Designing a minibinder against a Thermomonas carbonis HEPN domain protein

The target is the LA2681-like HEPN domain-containing protein from Thermomonas carbonis.

Target sequence: MSKVWIPTSKQHELLFAELGRCVYVFQGIEARLKMMLPHLIPPGKDASLAGEDPSNWRLYLDSKNTLGPLIQKLKEHVDSSHPELLDRDWTQIVKYRNEVMHHYVEQPFSRLDTESKFYEALNFLRHRRETAVPLLLILQDICIGLIDRLESDGAHTESIKLQWRAPNNSFKPRPLRGSA

Starting binder sequence: MAKEIKLGGLKATIEELDERSGTRIEVGDLEFVYFYDKFQDKYVVFAFKVDGDDIEEIDFEHYDTEEEVLEYLDSLDEEKLEELYDELEELSED

Predicted complex (target, then binder):
């Protein structure tokens, strides 16, 4: 039996970086839902959305709605104009977000007292991020398209779009070896 | 306890992790770790480049069976391993 195992500082840094990426991806999904939802619902049909004017989506960003309620609103209002949203397992996304954001330290591997727990922790976080990233990218495209329709000043429009683009190399899956 | 094996004709070592929860295979300064993830029902493979206490993840894959993992690992040769090194080093420099 080996001695008590202790992770290196680099192993800790890998886990914390992956945790941070997960947090950013789930928060990114939340923010984009807050932006787009007022534009999917006919005016006056849902008083919980930021005011009466969907173009005031910035006011909705300040709301305290969290991912679960936002997804419930999405499911109530999404239609065939956004088919990629209809085919998503939204329950899994909420579950994974809660597991990362609220229940990570409750996992048996979070104690990191054996070497295998480091790899289990890394896999736990990576799987959840990789499951969520495609949704973030879909929502990003929808939000970018909405900005084109809502803003008519070209320079102002491009500045806003930059704020809504996920960083290029931090939140996209890395290329896999041998992929075509 | 680590044992010497051949991996695609290259010398490597293989070691079971604590409580037989996974397997580590080392080839030069590369480390492959694979294990069964019961929640995904898949074998997960990590590849790292190791330099003392420094580690850099260079690959991450899933396979349905342990046989598929071992076939992938056994297919590695000196040229393929050099491709793993070079491709990820170039990506990290961008």
């Amino acid at each position: 039996m080996s001695k008590v195992w202790i992770p290196t500082s680099k192993q800790h840094e890998l886990l914390f970086a992956e945790l941070g990426r997960c947090v950013y991806v789930f928060q990114g999904i939340e923010a984009r839902l807050k932006m787009m939802l007022p534009h999917l619902i006919p005016p006056g049909k849902d008083a919980s959305l930021a005011g009466e004017d969907p173009s005031n989506w910035r006011l909705y960003l300040d709301s305290k709605n969290t991912l679960g309620p936002l997804i419930q609103k999405l499911k109530e209002h999404v239609d065939s104009s956004h088919p990629e949203l209809l085919d998503r397992d939204w329950t899994q996304i909420v579950k994974y977000r809660n597991e990362v954001m609220h229940h990570y330290v409750e996992q048996p591997f979070s104690r990191l007292d054996t070497e295998s727990k480091f790899y289990e922790a890394l896999n736990f976080l990576r799987h959840r991020r990789e499951t969520a990233v495609p949704l973030l990218l879909i929502l990003q495209d929808i939000c970018i398209g909405l900005i084109d329709r809502l803003e008519s000043d070209g320079a102002h429009t491009e500045s806003i779009k930059l704020q809504w683009r996920a960083p290029n190399n931090s939140f996209k899956p890395r290329p896999l070896r041998g992929s075509a | 306890m680590a044992k010497e094996i051949k991996l695609g004709g290259l010398k490597a070592t293989i070691e079971e992790l604590d409580e037989r929860s996974g397997t580590r295979i080392e080839v030069g300064d590369l480390e492959f770790v694979y294990f069964y993830d019961k929640f995904q029902d898949k074998y997960v493979v990590f590849a790292f480049k190791v330099d003392g206490d420094d580690i850099e993840e260079i690959d991450f894959e899933h396979y349905d069976t342990e046989e598929e993992v071992l076939e992938y690992l056994d297919s590695l040769d000196e040229e393929k391993l050099e491709e793993l090194y070079d491709e990820l080093e170039e990506l990290s420099e961008d």

Every structure and binding outcome here comes from prediction, and nothing has been measured.

1. E31V/V33N/F35T/F46L is predicted to be strongly deleterious. These positions lie on the binder's sheet, where E31 hydrogen-bonds to the target's Y119, while V33, F35 and F46 together cover target residues Y119, L122 and N123. The variant cannot be placed reliably on the target. Smaller or more polar side chains probably strip away nonpolar cover, although no single mutation can be blamed. The starting design remains the parent sequence.

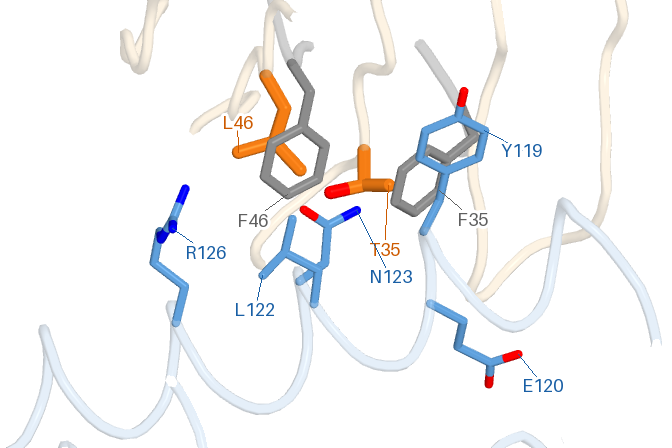
F46L and F35T near target residues Y119, L122 and N123, with old side chains in gray, new ones in orange and target residues in blue. Here and below, any dashes link polar atoms that lie close in one sampled model; a bond that most other predictions lack is treated as absent in the text.

2. G22A is predicted to be neutral. The glycine, in the binder's third strand, has no consistent contact, and the added methyl only grazes the target's S116. Small gains elsewhere come with small losses, including the hydrogen bond from binder S21 to S116. The mutation is not kept.

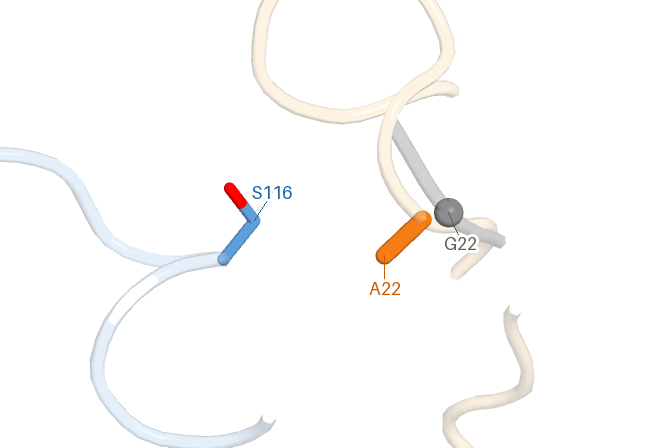
G22A beside the target's S116.

3. D37N gives a large predicted loss. D37, in the binder's fourth strand, hydrogen-bonds to the target's N123, and with asparagine there is no dependable model of the complex. The two side chains are nearly the same shape, so the site probably needs the carboxylate's charge or its stronger hydrogen-bond acceptance. D37 stays.

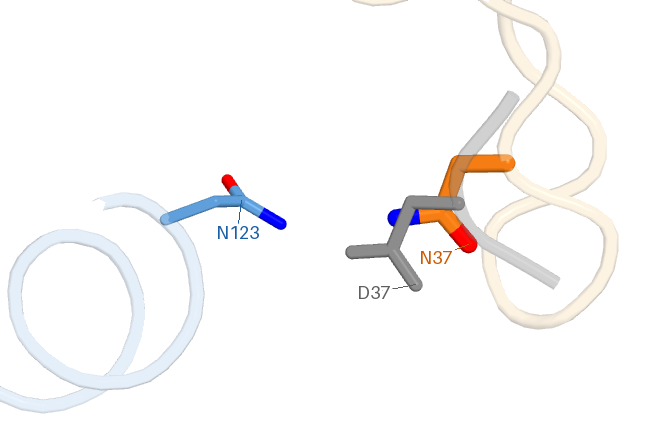
D37N and the target's N123, with the variant overlaid on the earlier design's pose.

4. With R24K, the binder is predicted to bind more tightly. Arginine and lysine at this third-strand position both form a salt bridge with the target's E115. A positive charge suits that acidic partner, but the contacts do not explain the advantage of lysine. This variant becomes the parent sequence.

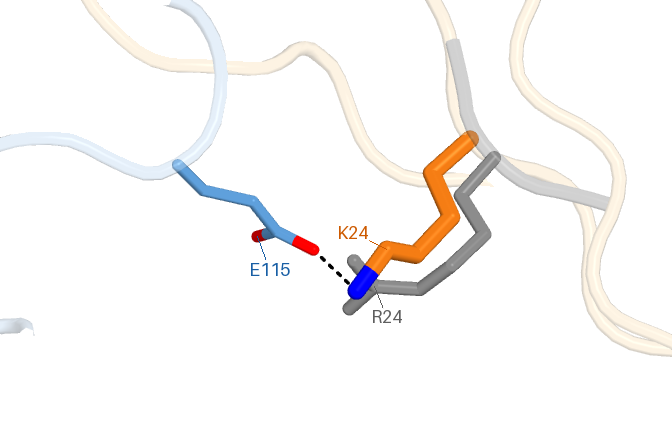
R24K opposite the target's E115.

5. R20P/G22A/F60Y/L91K is predicted to be beneficial. Binder loop residue R20 has no stable contact, whereas P20 rests against the target's S116 and K117 and hydrogen-bonds to S116 through its backbone. The loop's bonding shifts, with the backbone of binder D18 and E19 now engaging target T114 and S116, perhaps because proline restricts its shape.

In the binder's sixth strand, F60 lies against the target's R177 in the parent sequence. Y60 instead meets target R126 and E130 and hydrogen-bonds to N123, as its added hydroxyl allows. A22 again grazes S116, and L91K gives up a marginal contact with R177. The loop and the tyrosine are plausible sources of the gain, but neither is isolated. All four mutations enter the parent sequence.

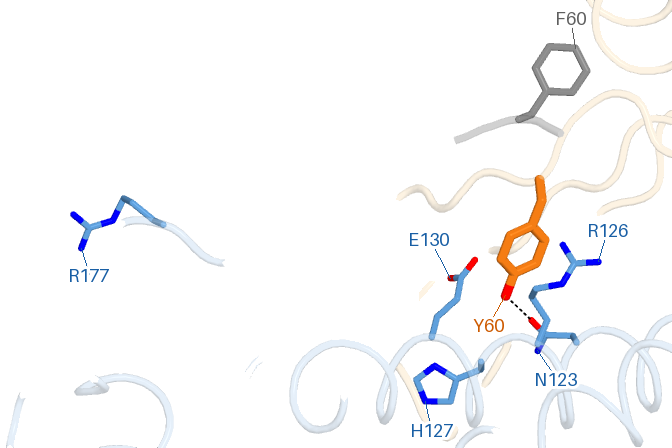
F60Y among target residues N123, R126, H127, E130 and R177.

6. F39K/I55M/D59S yields a predicted gain. Binder loop residue F39 has no lasting contact, while K39 leans on the target's Y96, despite the like charges of K95 and R128 close by. In the sixth strand, I55 touches target K10, L14 and F118, and the longer, flexible methionine keeps L14 and F118 while exchanging K10 for Q11. S59 reaches the target's R177, which D59 does not, and binder E61 gains a salt bridge to that arginine. Credit cannot be divided among the three mutations, which together form the new parent sequence.

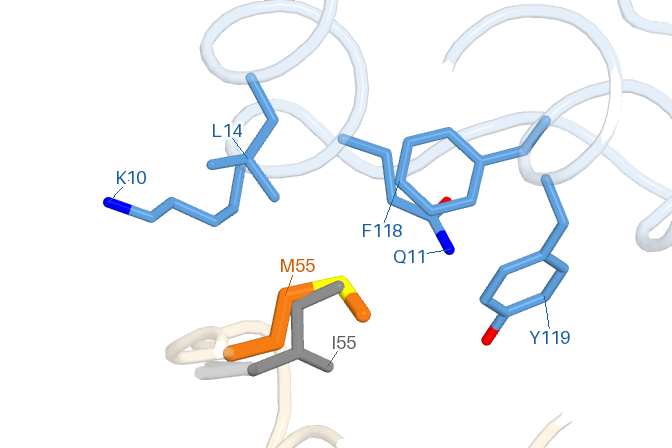
I55M with target residues K10, Q11, L14, F118 and Y119.

7. E19Q is predicted to leave binding about the same. Both residues hydrogen-bond to the target's T114 and S116 through the binder's loop backbone, which likely makes the charge dispensable. The salt bridge from binder E61 to target R177 disappears without evident cost. The parent sequence is unchanged.

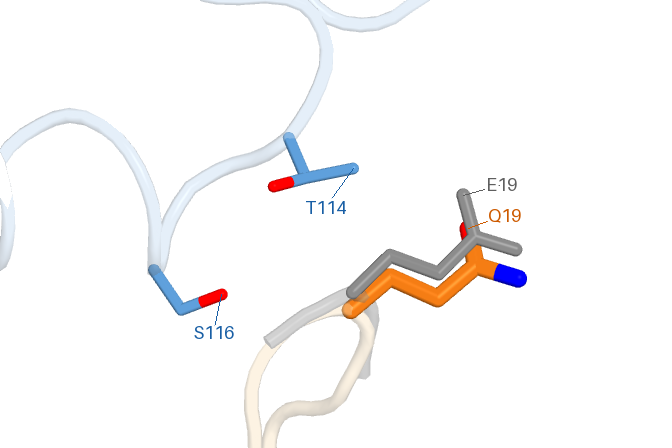
E19Q next to target residues T114 and S116.

8. For E19N, the predicted effect is neutral. The shorter amide preserves the same backbone bonds and adds contact with the target's T114, while binder E61 again loses its salt bridge. Side-chain length seems to matter little here, and E19 is retained.

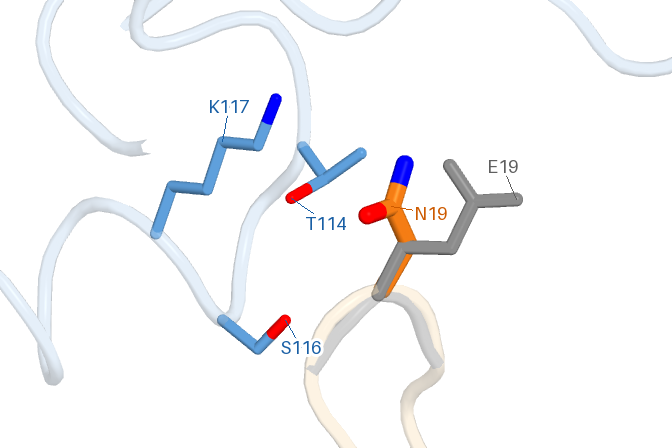
E19N with target residues T114, S116 and K117.

9. K24N/K39E/Q40E/E57K is predicted to bind far more weakly. In the parent sequence, binder K24 and E57 form salt bridges with target E115 and R126, respectively. Binder K39 touches the target's Y96, and Q40 hydrogen-bonds to N123 and lies along H127. The variant has no trustworthy bound arrangement. Removing one charge pair and making the other repulsive is a likely cause, but the loop mutations may contribute. None is kept.

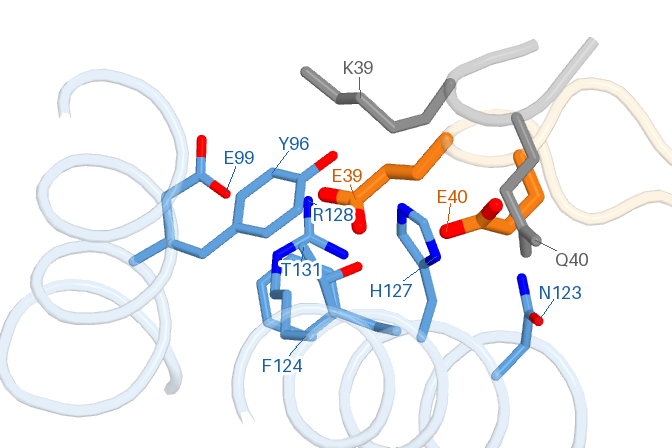
K39E and Q40E near target residues Y96, N123, H127 and R128, with the variant overlaid on the earlier design's pose.

10. K91H brings neither a predicted gain nor a loss. K91, on the binder's second helix, sits near the like charge of the target's R174, which histidine only brushes. Easing that repulsion might be expected to help, but the position appears peripheral, and binder E61 also loses its salt bridge. K91 stays.

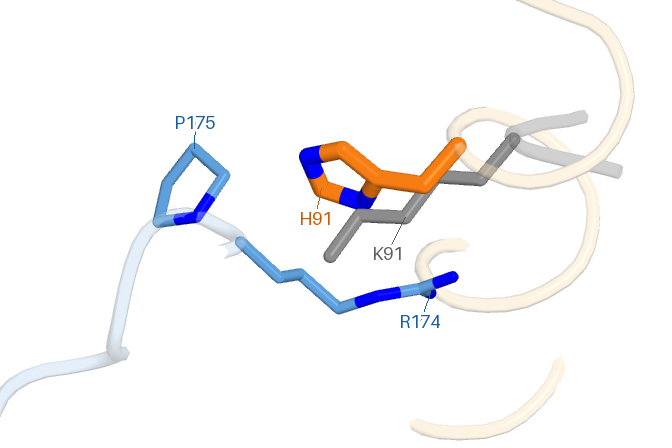
K91H near target residues R174 and P175.

11. E31F/F35H/D53G is predicted to be deleterious. Binder F31 lies against the target's Y119 and removes a like-charge approach to E115, but cannot make the hydrogen bond that E31 makes to Y119. The more polar H35 keeps contact with target N123 and loses Y119. In a binder loop, D53G trades contact with target T8 for a faint one with K10. As in variant 1, disturbing the surface around Y119 may be the cause, though the mutations are not separated. The parent sequence stands.

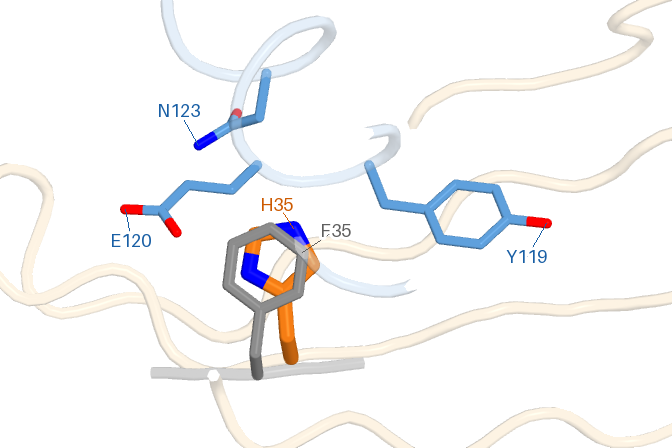
F35H facing target residues Y119, E120 and N123.

12. The predicted outcome of K24R/Q40L/D54E/Y60W is neutral. Binder R24 keeps the salt bridge to target E115, and L40 stays against H127 but loses the hydrogen bond to N123. Either acid at binder position 54 only skims the target's K10. W60, which like tyrosine is an aromatic hydrogen-bond donor, preserves the contacts with target N123, R126 and E130 and adds H127. Since the set reverses the beneficial R24K, gains and losses may be cancelling. It is not adopted.

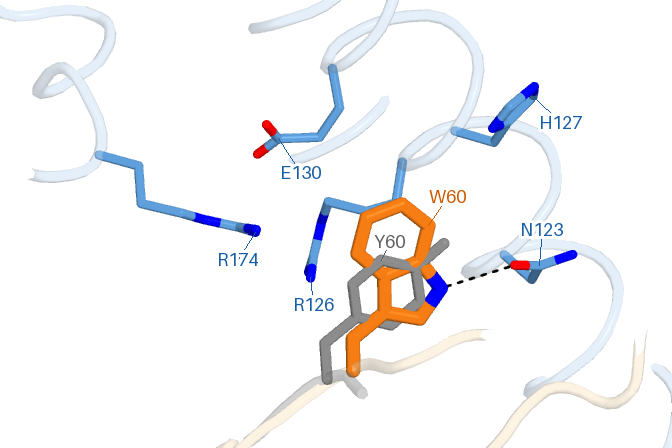
Y60W among target residues N123, R126, H127, E130 and R174.

13. E19D is predicted to make little difference. The binder's backbone bonds to target T114 and S116 persist. The aspartate gains a salt bridge with the target's K117 but approaches its acidic D113, and binder E61 loses its bridge to R177. The results at position 19 suggest that its backbone does the work. E19 remains.

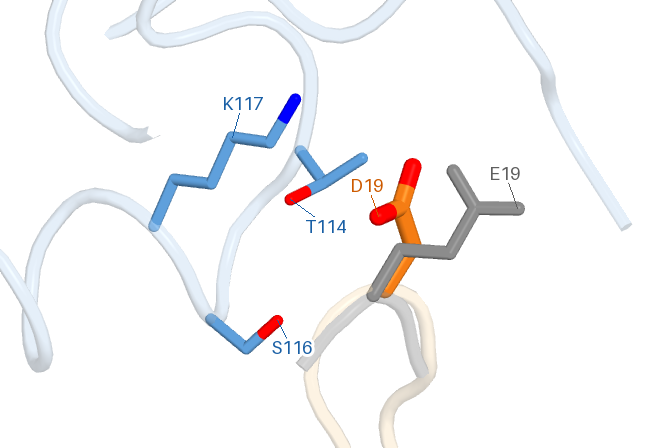
E19D beside target residues T114, S116 and K117.

14. With A22W, predicted binding is essentially unchanged. Where alanine only grazes the target's S116, tryptophan spreads over S116, Y119, E120 and N123 and hydrogen-bonds to E120. However, binder F35 loses its contacts with Y119 and N123, so the large ring appears mostly to take over surface that is already covered. A22 is kept.

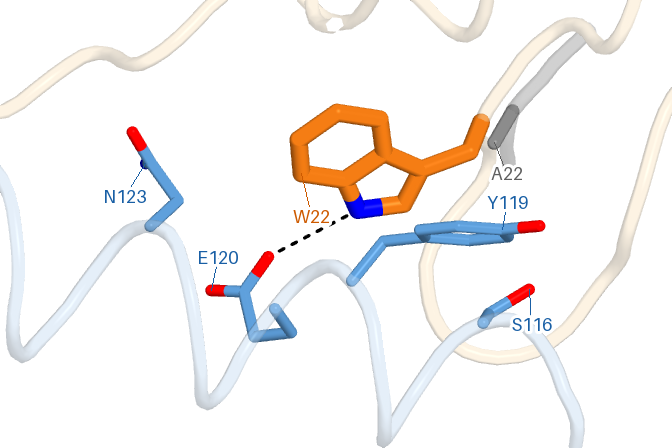
A22W against target residues S116, Y119, E120 and N123.

15. L84I is predicted to be neutral. Both isomers, on the binder's second helix, make only glancing contact with the target's R177, so moving the branch point probably changes little. Binder E87 gains contact with that arginine, without apparent benefit. The mutation is not carried forward.

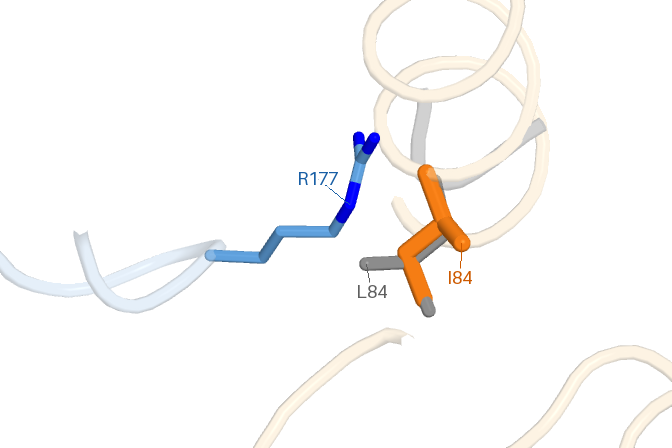
L84I near the target's R177.

The best design is variant 6, which carries R20P/G22A/R24K/F39K/I55M/D59S/F60Y/L91K. It has a confidently modelled interface and is predicted to bind far more tightly than the starting design.

Final binder sequence: MAKEIKLGGLKATIEELDEPSATKIEVGDLEFVYFYDKKQDKYVVFAFKVDGDDMEEISYEHYDTEEEVLEYLDSLDEEKLEELYDELEEKSED

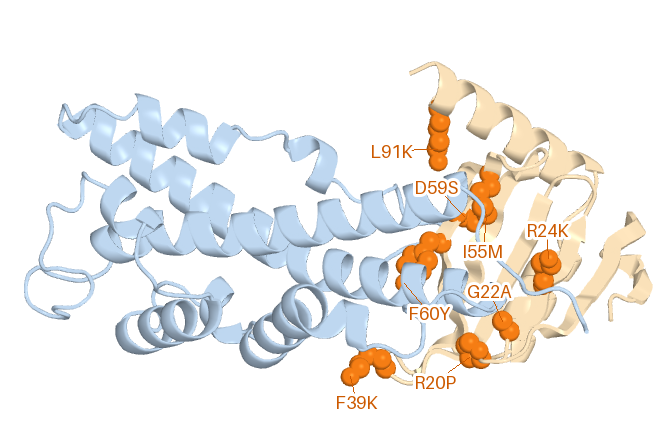
The final complex, with the target in pale blue, the binder in pale orange and side chains that differ from the start as orange spheres.

The predictions favor a binder sheet that covers the target's Y119, L122 and N123 with nonpolar side chains, here V33, F35, V44, F46 and F48. Around that patch they favor polar partners: aspartate at binder position 37 for N123, the clearest single requirement, and probably glutamate at 31 for Y119. They also favor a positive residue at 24, preferably lysine, opposite target E115, and an acid at 57 opposite R126.

Proline at binder position 20 near target S116, methionine at 55 against L14 and F118, and tyrosine at 60 for N123 and R126 are supported only as parts of beneficial sets. Binder positions 19, 22, 84 and 91 tolerate the single mutations tried, and extra contacts there bring no predicted gain. The changes to avoid are neutralizing D37, making the central nonpolar residues smaller or more polar together, and breaking the charge pairs with the target's E115 and R126.